Student: The target is the DUF2505 domain-containing protein from Actinobaculum suis.

Target sequence: MQISHTYTVEAEPAAVLDALLSTELNTARMEKFSISDYEFNTDGAQATLDITVAADRLPKTVGKLLRSGAQATLTMRREDDVVHLEVSTKVPVKVELTLRVAPQVDGTTSAVQATGEVSVNMPLIGSKIEDAVSQRAARALESDAALIAKVAASK

Starting minibinder: GDAEEAAELEEFFEELLKAAKKFKKFLKKKGMSEEERRAKYAYYIYVLQKAMEIMIIFFLMDNPDYDPDAADDLKKAKKKKKKKKQ

Tutor: All structures and binding outcomes here are computational predictions, and none has been measured.

Student: Is the L17T, E53Y variant a stronger binder than the starting design?

Tutor: No, it is predicted to be weaker. In binder helix 2, E53 rests against target L66 and A70 and hydrogen-bonds to the Q71 backbone. Tyrosine keeps the packing but loses that bond, a possible cost. Position 17, in helix 1, only grazes the target either way.

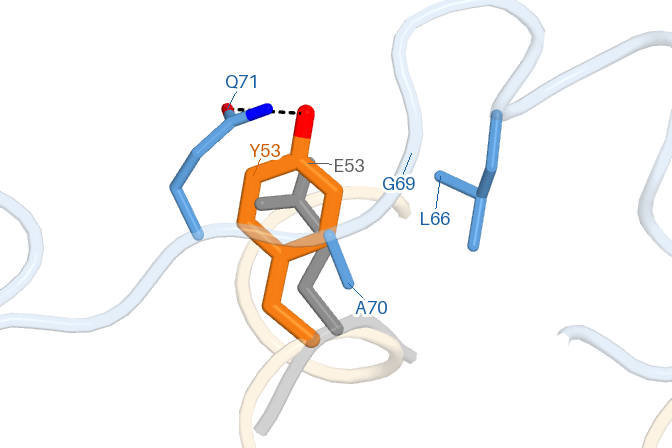
E53Y beside target L66, G69, A70 and Q71, with the old side chain gray, the new one orange and target residues blue. Each close-up shows one of several predicted models, with close polar atoms joined by dashes; a bond that most other predictions lack is treated as absent in the text.

Student: If built, would the V47A, I54K, L60F variant beat the incumbent?

Tutor: Probably not; it is predicted to fall far short. All three changes lie in helix 2. Alanine at 47 keeps target P92 and M122 but no longer reaches V91, while F60 adds target R57 to its V53 contact. Lysine at 54 trades target V87 for V93, placing a charge among hydrophobic strand residues. That looks costly, though nothing isolates it.

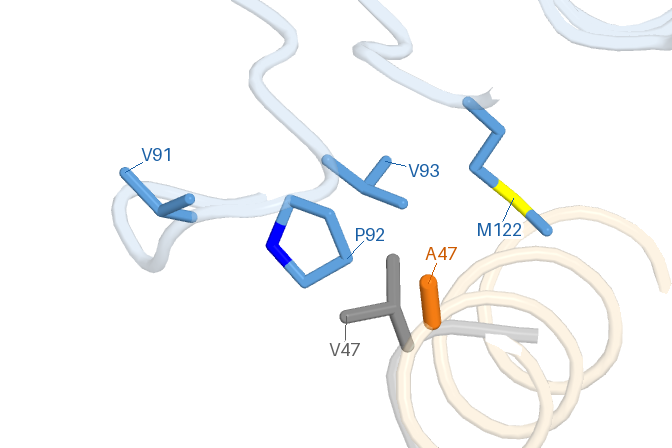
V47A with target V91, P92, V93 and M122.

Student: Which way does affinity move with F12K, P68V and D69W?

Tutor: Downward, in the prediction. Binder F12, in helix 1, lies against target K128 and A132, whereas lysine only brushes A132 and brings like charge near K128. In helix 3, V68 keeps proline's contacts, but tryptophan forfeits D69's salt bridge to target K60. Either loss could matter.

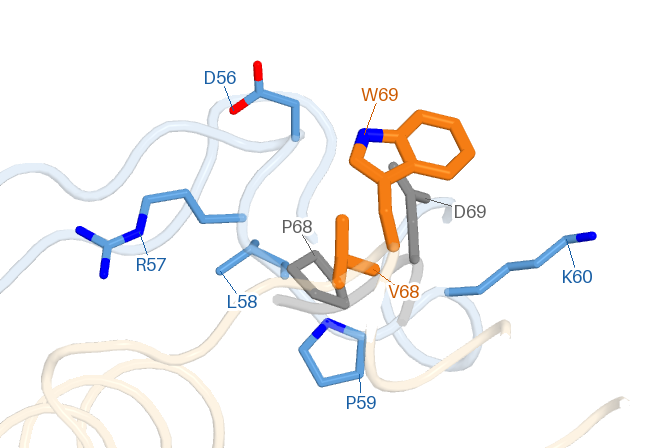
P68V and D69W beside the target stretch from D56 to K60.

Student: Would you keep or drop the E10R, Y66F, D69E variant?

Tutor: Drop it; predicted binding suffers. In helix 1, position 10 shifts from target P59 to T61, while the binder's loop residue 66 stays on P59 without its hydroxyl. E69 retains the negative charge yet hardly reaches target K60, so that salt bridge may depend on side-chain length too.

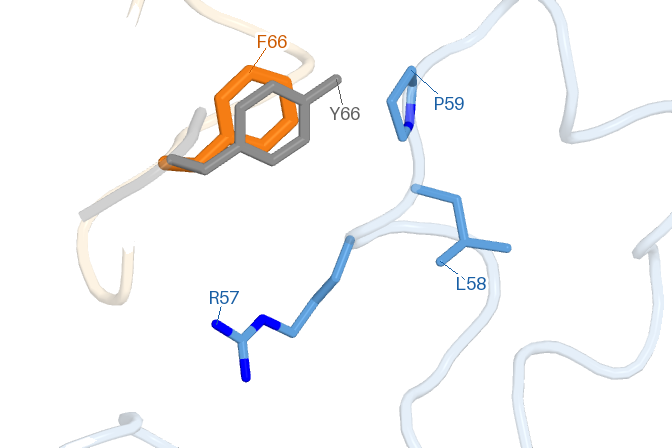
Y66F with target R57, L58 and P59.

Student: My colleague thinks the F12L, F13E variant binds more poorly than the incumbent. Is that true?

Tutor: No, predicted binding is comparable. In helix 1, leucine at 12 keeps target K128 but loses A132. Glutamate at 13 preserves phenylalanine's contact with target V62 and adds hydrogen bonds to the K64 and L65 backbone. Gains and losses may cancel, and the incumbent stays.

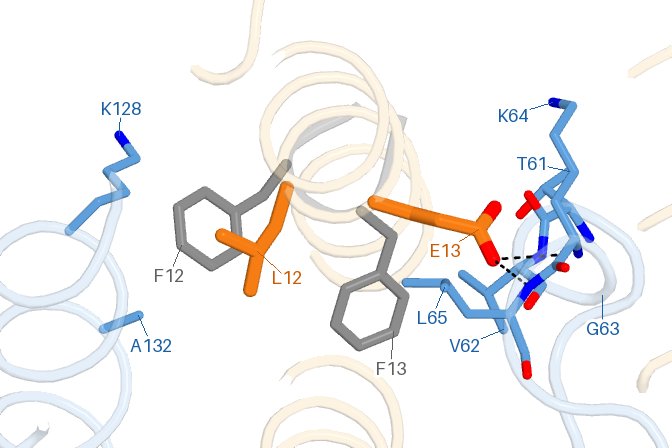
F13E and F12L with target T61 through L65, K128 and A132.

Student: Does the E5R, L16V, F59Y variant bind more strongly?

Tutor: No, it is expected to bind about as well, so it isn't adopted. In helix 1, arginine gives up E5's salt bridge to target R139, and the shorter V16 keeps target I125 but loses I129. In helix 2, Y59 meets target R136 as phenylalanine does. A new salt bridge from binder E15 to target K128 may compensate.

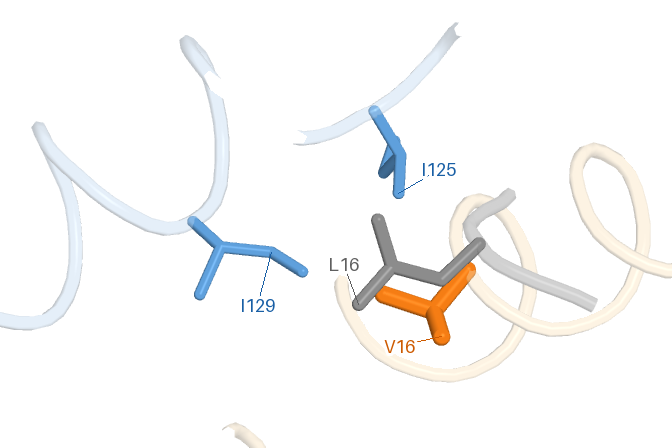
L16V with target I125 and I129.

Student: Would a P64Q, P68D variant outperform the incumbent?

Tutor: Probably not; it falls short in the prediction. In the binder's loop, Q64 keeps target F33 and adds K32. But P68 in helix 3 sits against target R57 and L58, and aspartate finds no lasting partner, despite the nearby arginine. Lost packing or the loss of proline's rigidity could be responsible.

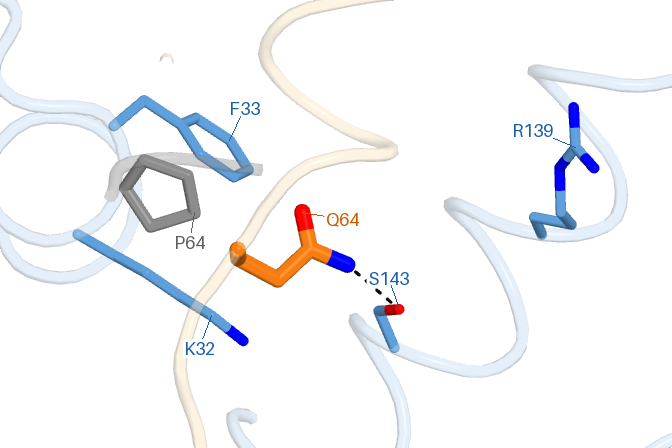
P64Q near target K32, F33, R139 and S143, with the old binder laid onto the new pose.

Student: Where does affinity go with F13M, M52D and I54K?

Tutor: Sharply downward, by prediction, and no reliable bound arrangement emerges, so the new contacts are unknown. In the incumbent, F13 touches target V62, while in helix 2 M52 covers target V62 and L65 and I54 meets V87. Charges at those hydrophobic sites are plausible culprits. I54K appears in both large setbacks so far, though never alone.

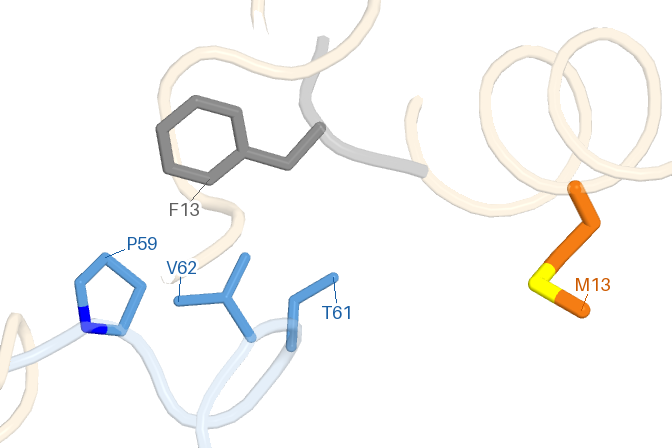
F13M near target P59, T61 and V62, with the variant laid onto the earlier design's pose.

Student: Keep or drop E10M, V47K and F59Y?

Tutor: Drop them; predicted binding suffers greatly. Lysine at 47 hydrogen-bonds to the target's N121 backbone but, like alanine earlier, loses V91. M10 adds target V62 to P59, and Y59 now only skims target R136. Since F59Y also appears in a variant that holds level, I suspect the charge on the hydrophobic patch around 47.

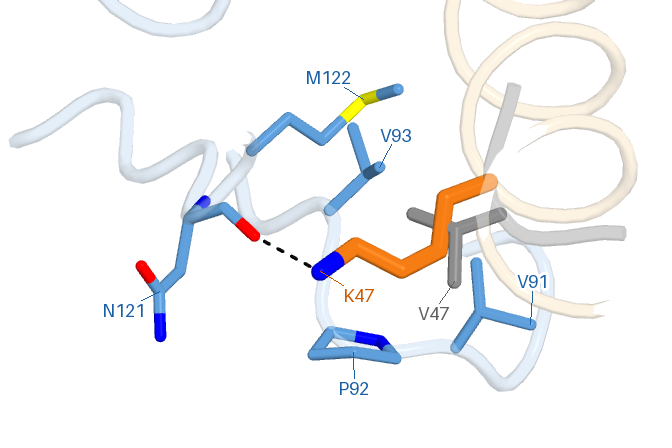
V47K with target V91, P92, V93, N121 and M122.

Student: Is my colleague right that the E5D, F13L, Y46T variant binds more poorly than the incumbent?

Tutor: No, it is predicted to bind more strongly, and it becomes the incumbent. D5 forms salt bridges to both target R136 and R139, where glutamate reaches only R139. L13 adds target P59 to V62. In helix 2, threonine at 46 largely gives up tyrosine's contact with target V91. Better charge pairing and leucine's fit may outweigh that, but the credit can't be divided.

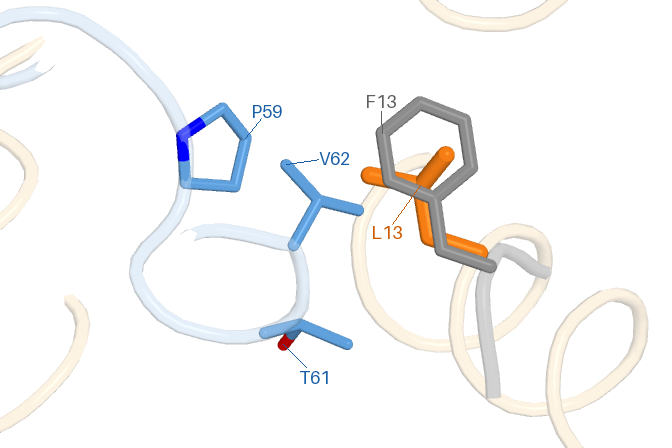
F13L with target P59, T61 and V62.

Student: Is the L9I, I57M variant a stronger binder?

Tutor: No, it is predicted to be about level with the new incumbent, which stays. In helix 1, L9 leans on target R136, which isoleucine scarcely reaches. In helix 2, methionine at 57 keeps target A70, Q71 and A72 and extends to I51 and V53. The wider reach brings no evident net gain.

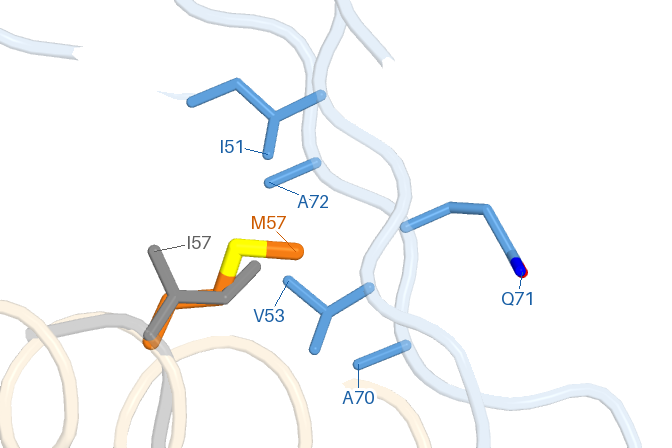
I57M with target I51, V53, A70, Q71 and A72.

Student: Would an L9Q, L16M variant beat the incumbent?

Tutor: Most likely, yes; predicted binding improves, and both changes carry forward. Glutamine at 9 replaces leucine's packing with a hydrogen bond to target R136, and binder D62 gains a salt bridge to that arginine. M16 keeps target I129 but leaves I125, which binder E15 now touches. Polar partners may suit R136, though neither change is tested alone.

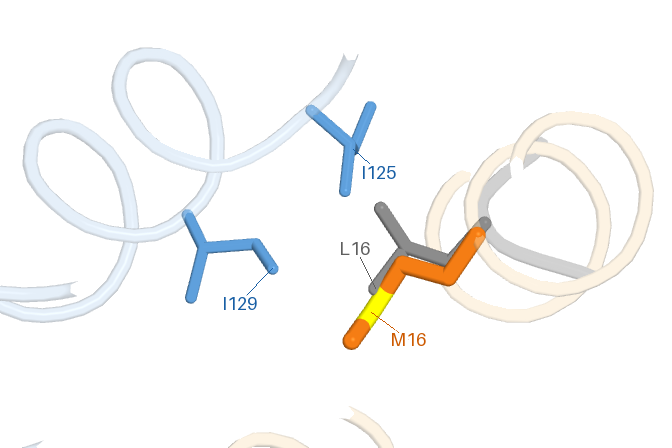
L16M with target I125 and I129.

Student: In which direction do K18E and I54V move affinity?

Tutor: Nowhere; the prediction stays put, as does the incumbent. Position 18, in helix 1, has no lasting target contact with either charge. Valine at 54 replaces isoleucine's packing on target V87 with light touches on V87, V93 and V95. Unlike lysine, it keeps the site hydrophobic, which may be enough.

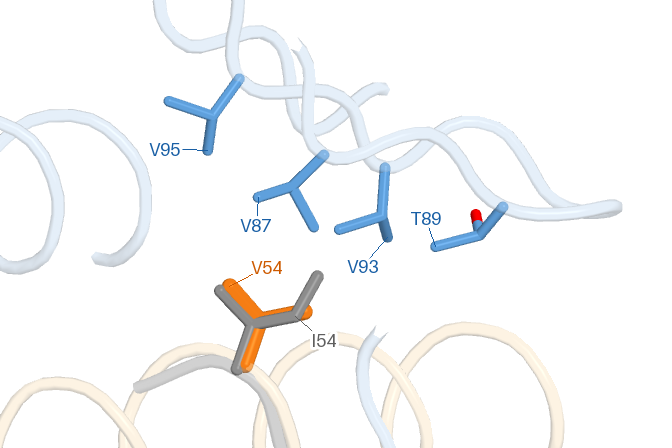
I54V with target V87, T89, V93 and V95.

Student: Would you keep or drop the Q49K, K50I, F58A variant?

Tutor: Drop it; modelled binding weakens. In helix 2, Q49 and K50 hydrogen-bond to the target backbone at L65 and Q71 respectively. Both bonds vanish, although I50 adds packing on target V93. F58 spans target V133, R136, A137 and A140, while alanine retains only R136. Any of these losses could contribute.

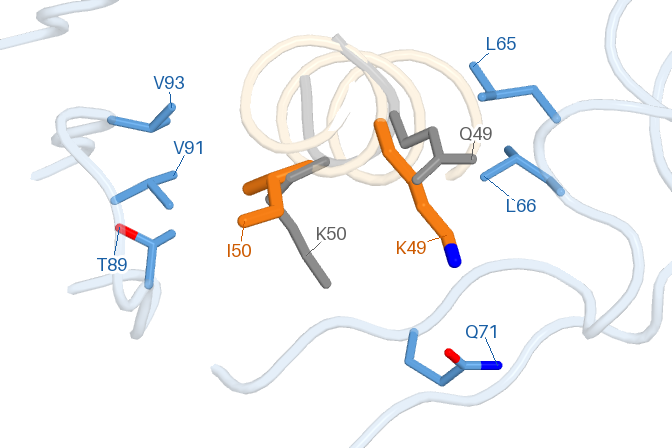
K50I and Q49K with target L65, L66, Q71, T89, V91 and V93.

Student: My colleague expects the F23Y, I54V variant to bind more poorly than the incumbent. Is that so?

Tutor: No, computed binding is comparable, and the incumbent stays. In helix 1, tyrosine at 23 lies on target P123 and L124 just as phenylalanine does, so the hydroxyl seems tolerated. V54 again touches the target's strands only lightly, without apparent penalty.

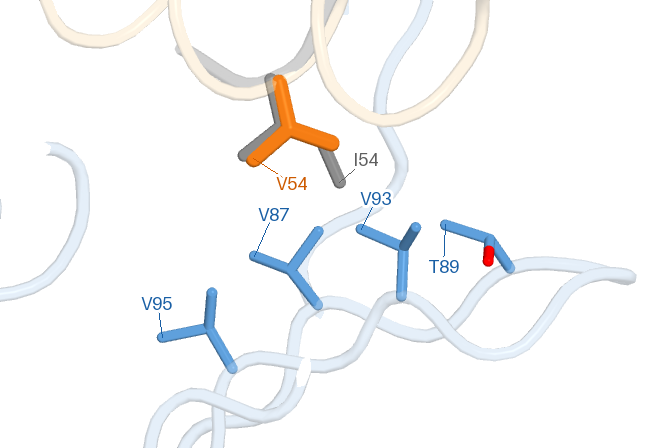
I54V amid target V87, T89, V93 and V95.

Student: Does the F26Q, K50I, D62S variant bind more strongly?

Tutor: No, it is predicted to be weaker. In helix 1, Q26 reaches target L124, where phenylalanine has no lasting contact. But I50 again lacks the bond to target Q71, and serine at 62, in helix 2, gives up the salt bridges to target R136 and R139. Binder D5 loses R136 as well. These polar losses plausibly outweigh the new packing.

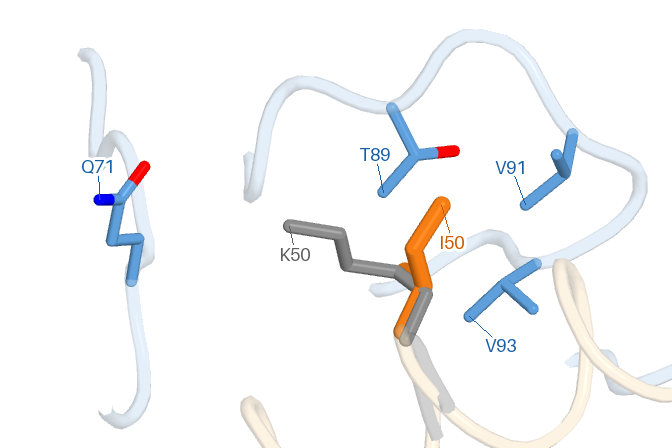
K50I with target Q71, T89, V91 and V93.

Student: Which design is best overall?

Tutor: The one carrying E5D, L9Q, F13L, L16M and Y46T, which is predicted to bind more strongly than the start.

Final sequence: GDAEDAAEQEEFLEEMLKAAKKFKKFLKKKGMSEEERRAKYAYYITVLQKAMEIMIIFFLMDNPDYDPDAADDLKKAKKKKKKKKQ

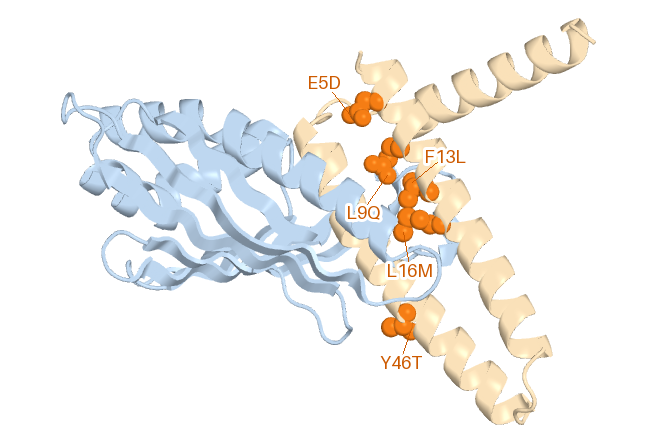
The final complex, with the target pale blue, the binder pale orange and side chains that differ from the start as orange spheres.

Student: What does this target want from a binder?

Tutor: The predictions favor a hydrophobic core along binder helix 2: V47 on target V91, P92 and M122, M52 on V62 and L65, isoleucine or valine at 54 near V87, and bulky F58 against the helix bearing V133. Helix 1 adds L13 on target P59 and V62, and M16 on I129.

Around that core, they favor polar partners: binder D5, Q9 and D62 for target R136, D62 also for R139, and D69 for K60, beside P68's packing. Binder Q49, K50 and E53 supply hydrogen bonds to the target backbone.

Because the changes come in groups, individual roles remain inferences. Still, the predictions argue against trading away those backbone bonds, disturbing P68 or D69, and above all putting charges at binder positions 47, 52 or 54.